# A two-helix minibinder against an FCP1 homology domain

Target, an FCP1 homology domain-containing protein from Candidatus Roizmanbacteria (possibly a single domain of it): MKRRPIRVGFDLDGVILYNPARLARRPIRTFKHFFFPRIESRFHIPHRTWEKVLWHLFHLSSFRISPGFWLIKGLSDVGLIEPYVITARYSFLRQDYHRWIRRLHISEDFHGHFMNEKDEQPHEFKERMIKELKLDIFVEDNLDIVRHLRKTTPSHIVWVYNLFDFFVHDDHRYPDLKKAVEYISRYAKTHR

Starting binder, 64 residues: MSFKEEIFEDEAKEFAEFFKILLKIAENGDDDDDGETKEEARDLLIIAFLFFLDFLEFFKKNER

This is the structural model for those sequences.
Amino acid sequence: MKRRPIRVGFDLDGVILYNPARLARRPIRTFKHFFFPRIESRFHIPHRTWEKVLWHLFHLSSFRISPGFWLIKGLSDVGLIEPYVITARYSFLRQDYHRWIRRLHISEDFHGHFMNEKDEQPHEFKERMIKELKLDIFVEDNLDIVRHLRKTTPSHIVWVYNLFDFFVHDDHRYPDLKKAVEYISRYAKTHR
Amino acid sequence: MSFKEEIFEDEAKEFAEFFKILLKIAENGDDDDDGETKEEARDLLIIAFLFFLDFLEFFKKNER
């Protein structure tokens, strides 16, 4: 007999939407390092028009939907999970965010969806949302954010790694959303 | 229209819109123009074109 659904948050970019051709993350990191000095625990928030265009283009480059996305509704329908979408996309990306929410029927099929409306630091926004929603599991692709959330939240943080980070060891890492969702299904059946 | 065709048309429109914006900045600058903005827009046109080629290749393969 099930007790209650496991509350699971999913990042949008790099988790539900992805680019396997190494374009979405590595070019942004390299470009940001060259033009914006690294600041630990801080992420760059674009404010100039050309920076915002760059962010739009990087998000447009992530137009592939992970096959694992389509499994989430089934788990929700049978009462194993309550799924949420939580994205740190900045407010100027709101229109593109809402297009994806509509295309993927997330308002209908997920328990909630939340965007970074106040342009908070991505790791701080996600930490706050995990705590406010009392998420049992959060699925993230950014290793720096994964490490931060593991230190600062009680949530079980599941890492979906990309081609450039596949050699980084972690006990709860998966190569794609499908493998992560399969793990979450097993977790929900045994930890409820 | 199929789910993939809707994504293709919506995303293609967005690429076109950002190409137009980058071309305008490359010619005239933007709100914060200091000359470097024009050069940055030209560099971004190259990046945008590479992303667009990946986009076209993906949808071309999946329409067959």
């Amino acid at each position: 007999m099930k007790r209650r659904p496991i509350r699971v948050g999913f990042d949008l970019d790099g988790v539900i939407l992805y680019n396997p051709a190494r374009l979405a993350r590595r070019p942004i990191r390299t470009f940001k390092h060259f033009f914006f000095p690294r600041i630990e625990s801080r992420f760059h928030i674009p404010h100039r028009t050309w920076e915002k265009v760059l962010w739009h283009l990087f998000h447009l480059s992530s137009f592939r939907i992970s096959p694992g996305f389509w499994l989430i509704k089934g788990l929700s329908d049978v009462g194993l999970i309550e799924p949420y979408v939580i994205t740190a996309r900045y407010s100027f990306l709101r229109q593109d965010y809402h297009r994806w929410i509509r295309r993927l029927h997330i308002s209908e099929d997920f328990h909630g969806h939340f965007m970074n409306e106040k342009d908070e630091q991505p790791h701080e926004f996600k930490e706050r949302m995990i705590k406010e929603l009392k998420l049992d599991i959060f699925v993230e692709d950014n290793l720096d954010i994964v490490r931060h959330l593991r230190k600062t939240t009680p949530s079980h943080i599941v890492w979906v790694y990309n081609l450039f980070d596949f050699f980084v060891h972690d006990d709860h890492r998966y190569p794609d959303l499908k493998k992560a969702v399969e793990y979450i299904s097993r977790y929900a059946k045994t930890h409820r | 229209m199929s789910f993939k065709e809707e994504i293709f048309e919506d995303e293609a429109k967005e690429f076109a819109e950002f190409f137009k914006i980058l071309l305008k900045i490359a010619e005239n600058g933007d709100d914060d123009d200091d000359g470097e903005t024009k050069e940055e827009a030209r560099d971004l046109l190259i990046i945008a074109f590479l992303f667009f080629l990946d986009f076209l290749e993906f949808f071309k393969k999946n329409e067959r």

The site is mostly helical. The target offers a hydrophobic stretch from W50 through V53, L54, L57 and L60 to the loop residue F63, along with the charged side chains R48, R64, D96, R99 and R103.

All structures and binding changes here come from computation, with nothing measured. Mutations are always in the binder, and each variant is compared with its parent, the best design up to that point.

## Helix 2 and the target's F63–R64 loop

Q: Is binding to the target predicted to be preserved in the F58Q+F59W variant?

A: No, it is greatly reduced. In the parent, binder F58 lies against target F63 and R64, and binder F59 also touches F63. The variant has no reliable modelled placement. Trading a ring for a polar amide may weaken this cluster, or the larger tryptophan may crowd it. The parent stays.

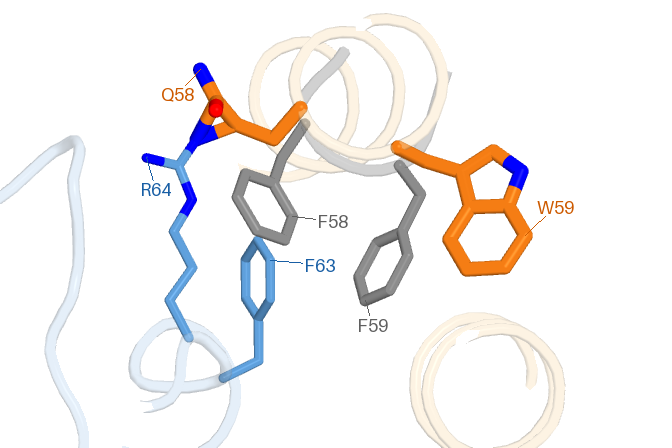
F58Q+F59W beside target F63 and R64, with old side chains gray, new ones orange and target residues blue. Throughout, dashed lines are the polar contacts of just the one model drawn; the text follows the consensus of the predictions, so the two can differ.

Q: Would F51I+F58L+F59L be expected to bind less well than the parent?

A: Yes, far less well. Besides changing the rings next to target F63, this removes binder F51, which rests on target L57, F58 and S61. No convincing complex emerges. All three replacements are hydrophobic, so shape or size probably matters somewhere among these positions. The parent is kept.

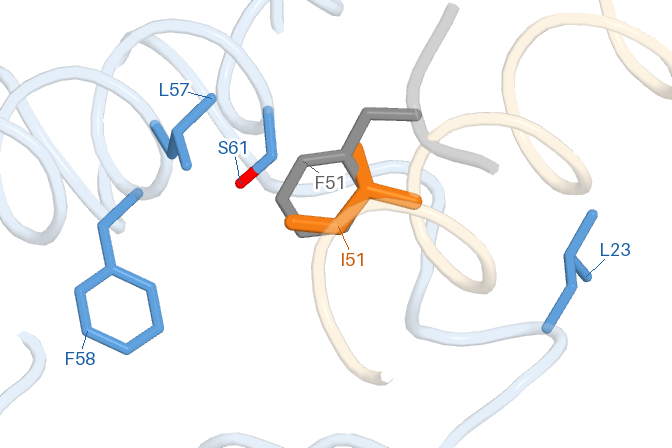
F51I with target L23, L57, F58 and S61.

Q: Is E40M+D54W a stronger binder in the prediction?

A: No, it is much weaker, and it is dropped. Binder E40 hydrogen-bonds to target W50, and binder D54 forms a salt bridge with target R64. Neither replacement can reproduce those polar interactions. With the variant's position uncertain, either mutation could be responsible.

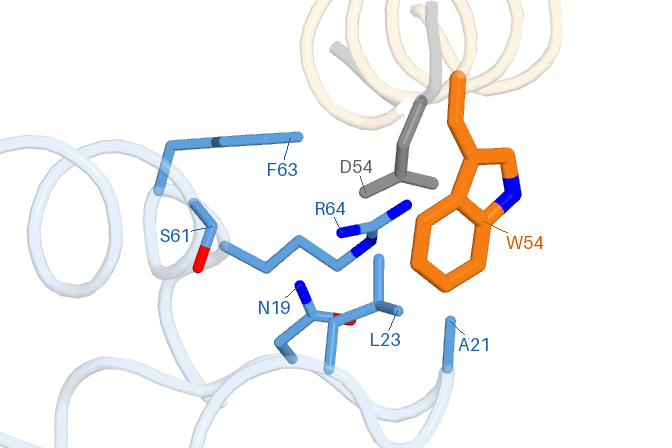
D54W laid onto the parent's pose, near target N19, F63 and R64.

## Charged positions on both helices

Q: Quick sanity check on E14Q: predicted gain, loss, or wash?

A: A wash. On helix 1, binder E14 touches target L60 and makes a salt bridge with target R99. Glutamine has nearly the same shape, stays against both, and hydrogen-bonds to R99 instead. The charge seems dispensable here, but the parent stays.

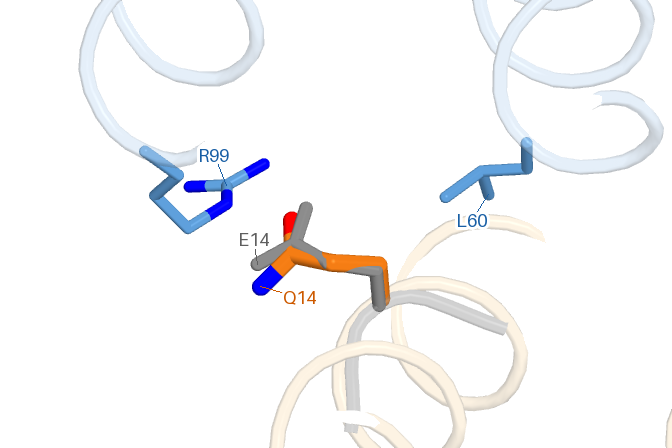
E14Q with target L60 and R99.

Q: Good or bad for modelled binding: I47M+D54W?

A: Very bad. Binder I47 has no consistent target contact to lose, whereas D54W again removes the carboxylate paired with target R64. The variant finds no dependable position and is set aside. Suspicion falls on D54W, shared by two poor variants, though neither isolates it.

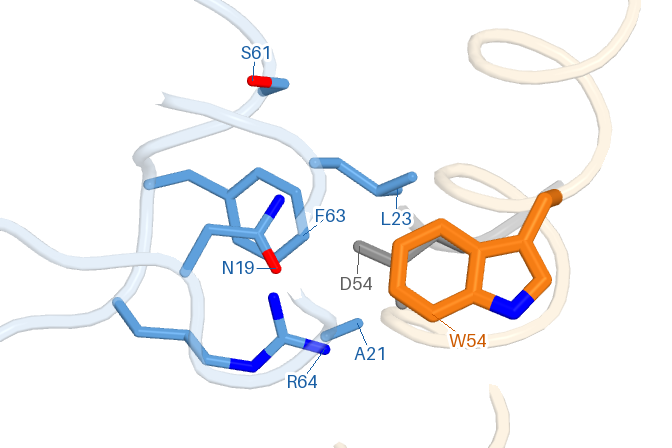
D54W laid onto the parent's pose, with target N19, S61, F63 and R64.

Q: If E11F were made, would it be expected to lose grip on the target?

A: Yes, its grip would loosen sharply. Binder E11 pairs with target R103 but also sits near the like-charged target D96. Phenylalanine removes both the attraction and the repulsion, and no trustworthy complex results. A bulky ring unable to make ordinary hydrogen bonds may suit this partly polar spot poorly. E11 remains.

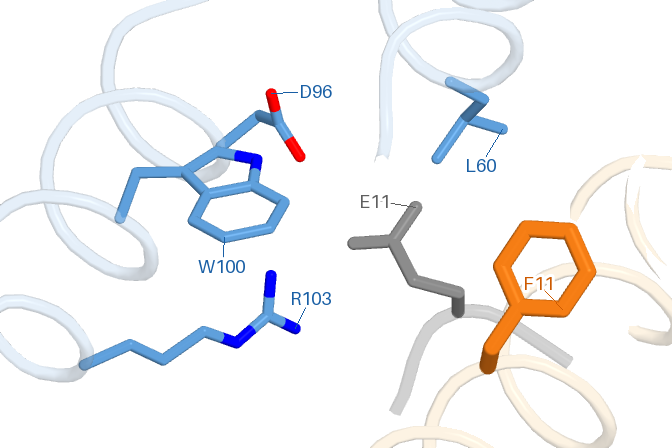
E11F laid onto the parent's pose, among target L60, D96, W100 and R103.

Q: Is predicted binding preserved in E40K+A48I+F58Y?

A: No, it falls steeply, and the parent stands. In the parent, binder E40 meets target W50, A48 sits against target L57, and F58 contacts target F63 and R64. The variant reverses a charge, enlarges a small interface residue and adds a hydroxyl. It cannot be placed with confidence, so the cause is unresolved.

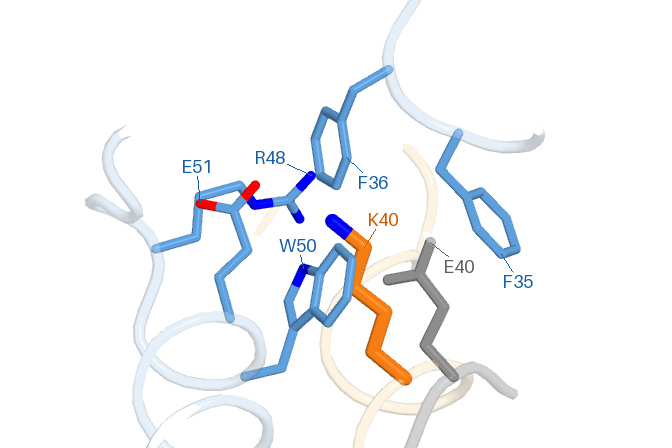
E40K laid onto the parent's pose, near target R48, W50 and E51.

## The hydrophobic face

Q: Would F18L bind the target less well than the parent, going by the prediction?

A: No, it would bind better. Binder F18, on helix 1, lies against target V53, H56 and L60. Leucine keeps these neighbors and also reaches target L57. The smaller, branched side chain apparently fits this helical surface more snugly than a flat ring. F18L becomes the parent.

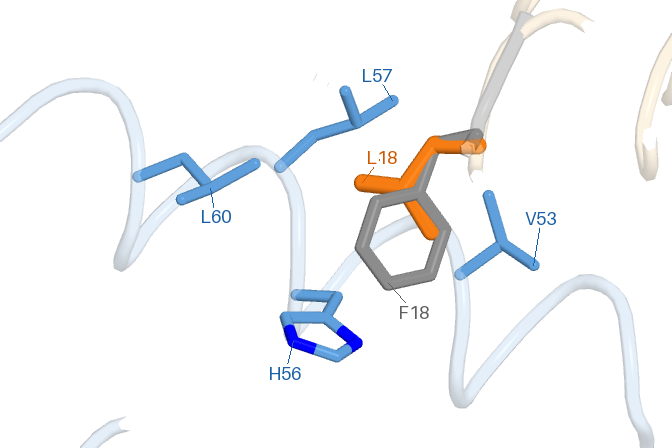
F18L against target V53, H56, L57 and L60.

Q: Is F15Q+F58R computed to be a stronger binder?

A: No, it is a far weaker one. Binder F15 covers target L57 and L60, while binder F58 sits by target F63 and R64. Glutamine brings a polar group to the leucines, and arginine brings a positive charge toward R64. Either could explain why no credible complex forms. Both are discarded.

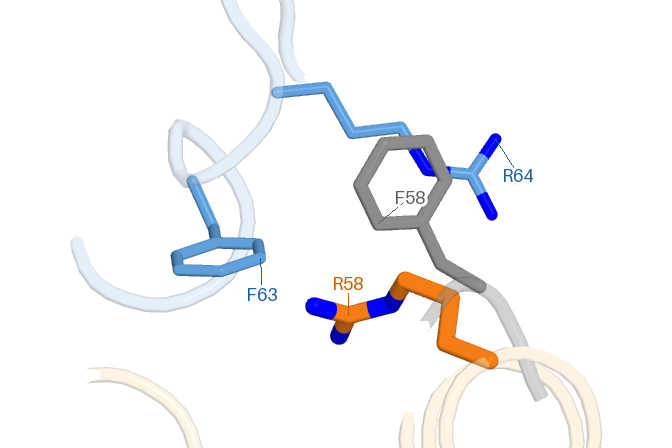
F58R next to target F63 and R64.

Q: Quick sanity check on F3L+L44I: gain, loss, or wash in the model?

A: A gain. At the start of helix 1, L3 keeps the phenylalanine's contacts with target W70 and R103 but loses target I65. On helix 2, I44 touches target W50 and L54, just as leucine does. Elsewhere, binder I25 now reaches target W50 and binder I47 reaches target I28. A subtle reseating may be the benefit, though neither mutation can be credited alone. Both carry forward.

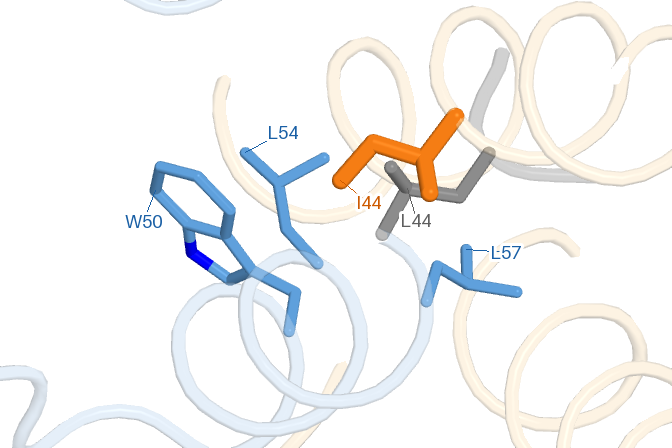
L44I with target W50, L54 and L57.

## Helix 1 and the target's arginines

Q: Good or bad for predicted binding: E6L+D10N?

A: Bad, by a wide margin. In the parent, binder E6 forms a salt bridge with target R102. Binder D10 forms one with target R103 and also touches R99. The variant neutralizes both acids and has no well-defined place on the target. This basic patch probably needs some opposing charge, so both acids stay.

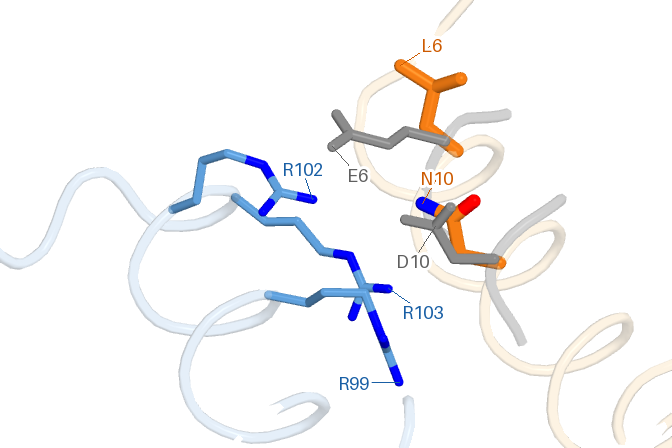
E6L+D10N laid onto the parent's pose, facing target R99, R102 and R103.

Q: If E11Q+E14Q+F58W were made, would its modelled grip on the target slip?

A: No, it would tighten. Q11 gives up the salt bridge with target R103, escapes the repulsion from target D96, hydrogen-bonds to the backbone of target L60 and touches target F63. Q14 keeps a hydrogen bond to target H56 and trades the R99 salt bridge for a hydrogen bond to D96. Binder D10 takes over pairing with R99, although it now lies near D96 itself.

On helix 2, W58 retains target F63 and R64, while binder F59 loses F63. Binder L3 also regains target I65. Amides can donate hydrogen bonds where carboxylates cannot, which may explain part of the improvement. However, E14Q alone is neutral on an earlier parent, and the other two mutations are not isolated. This variant is the new parent.

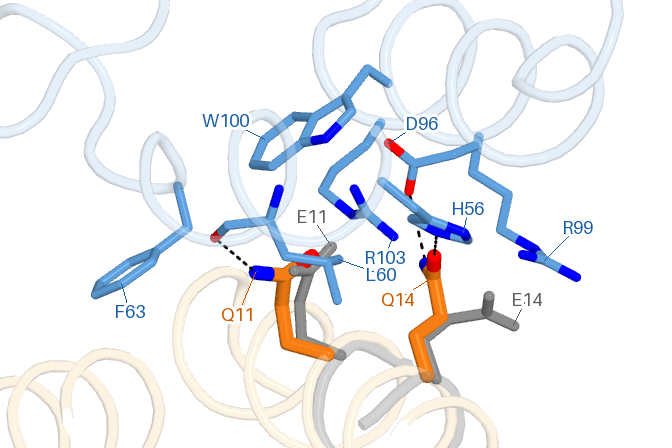
E11Q+E14Q among target H56, L60, F63, D96, R99 and R103.

## Along helix 2, from target W50 to R64

Q: Is binding expected to be preserved in E40M+I47L?

A: Preserved and improved. In this parent, binder E40 touches target T30 and W50 without its original hydrogen bond. M40 keeps only W50, and a flexible, nonpolar side chain plausibly suits that ring better. Position 47 leaves target I28 and just grazes target L54 and F58, while binder T37 loses contact with W50. The contacts do not clearly explain the gain. Both mutations are kept, and the result suggests that E40M is not the main problem in E40M+D54W.

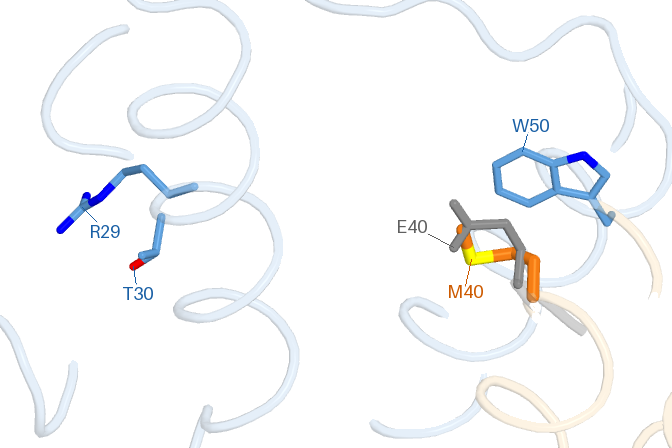
E40M near target R29, T30 and W50.

Q: Would F15Y+D54W be predicted to bind less well than the parent?

A: Yes, less well. Y15 covers target L57 and L60 as phenylalanine does, and binder L47 gains target L57. But binder D54's hydrogen bond to target N19 and salt bridge with target R64 disappear, and W54 finds no lasting partner. That loss is the likelier cause, and the parent is retained.

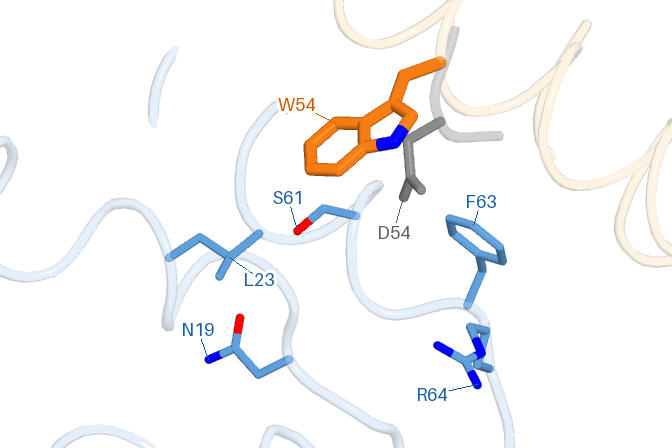
D54W near target N19, F63 and R64.

Q: Is T37S+F51Y+L53P a stronger binder, as modelled?

A: No, it is much weaker. S37 preserves threonine's hydrogen bond to target R48. Position 51 moves from target A24, L57, F58 and S61 to target P27 and F31. Position 53 has no stable target contact either way, but proline lacks a backbone NH and may distort helix 2. Helix 1 contacts shift too: binder D10 loses target R99, and F15 loses target L60. The proline or the new hydroxyl could drive this rearrangement. None of the three is adopted.

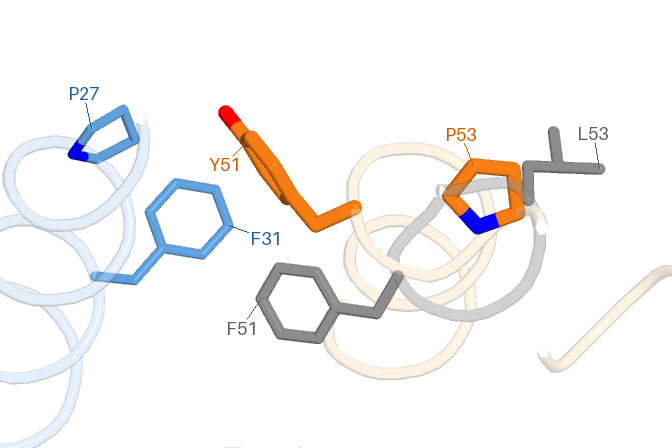
F51Y+L53P with target P27 and F31, the old binder laid onto the new pose.

Q: Quick sanity check on D54W by itself: computed gain, loss, or wash?

A: A large loss. Tryptophan settles against target P20 and F63, at the cost of aspartate's bonds to target N19 and R64. Binder W58 gains target P20 and M40 gains target F35, but binder F51 leaves target L57 and F58, and Q11 no longer rests against target L60. The new nonpolar contacts apparently cannot replace the polar anchor, in keeping with every variant carrying D54W. The parent stays.

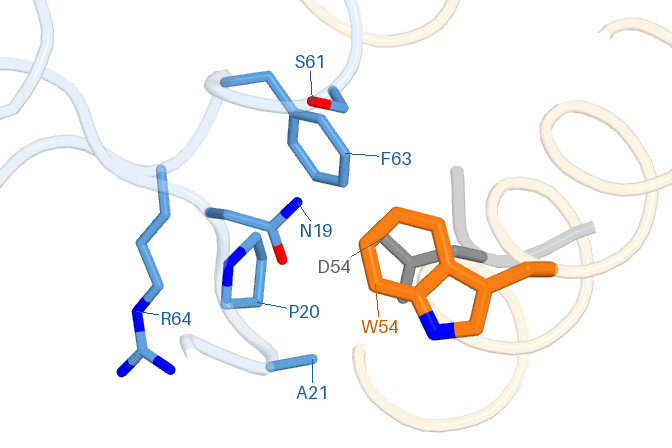
D54W among target N19, P20, F63 and R64.

## The whole interface

The best design is the parent produced by E40M+I47L. It carries F3L+E11Q+E14Q+F18L+E40M+L44I+I47L+F58W and is predicted to bind far better than the start, with a confidently modelled interface.

Its sequence: MSLKEEIFEDQAKQFAELFKILLKIAENGDDDDDGETKEMARDILILAFLFFLDFLEWFKKNER

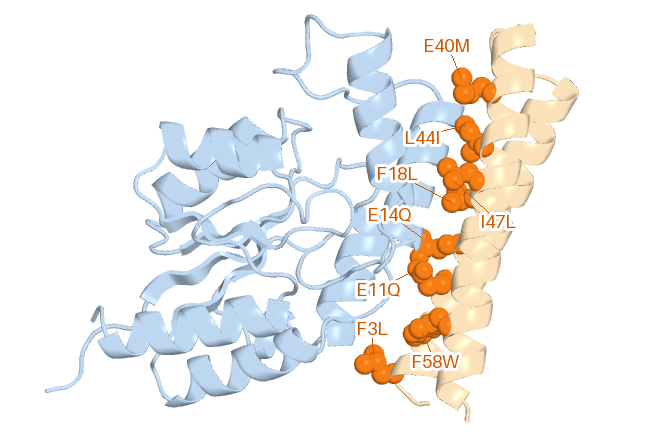
The final complex, with the target pale blue, the binder pale orange and side chains that differ from the start as orange spheres.

The predictions favor a hydrophobic center with well-matched polar edges. Binder F15, L18, A48 and F51 gather around target L57, and leucine is preferred to phenylalanine at 18. Binder I25, M40 and I44 give target W50 nonpolar company, and L3 covers target I65 and W70. Binder F55 and W58 meet target F63. At 58, tryptophan belongs to an improved combination, while glutamine, leucine, tyrosine and arginine appear only in poor ones, so none is judged alone.

At the edges, the predictions most clearly favor aspartate at binder 54, facing target N19 and R64. They also support keeping the E6 and D10 pair near the target's arginines, and glutamines at 11 and 14, where hydrogen bonds reach target H56, D96 and the L60 backbone. Binder D30, D32 and T37 engage target R48.

The predictions argue against tryptophan at 54, phenylalanine at 11 and neutralizing 6 and 10 together. More tentatively, they discourage replacing binder F51 or putting proline into helix 2.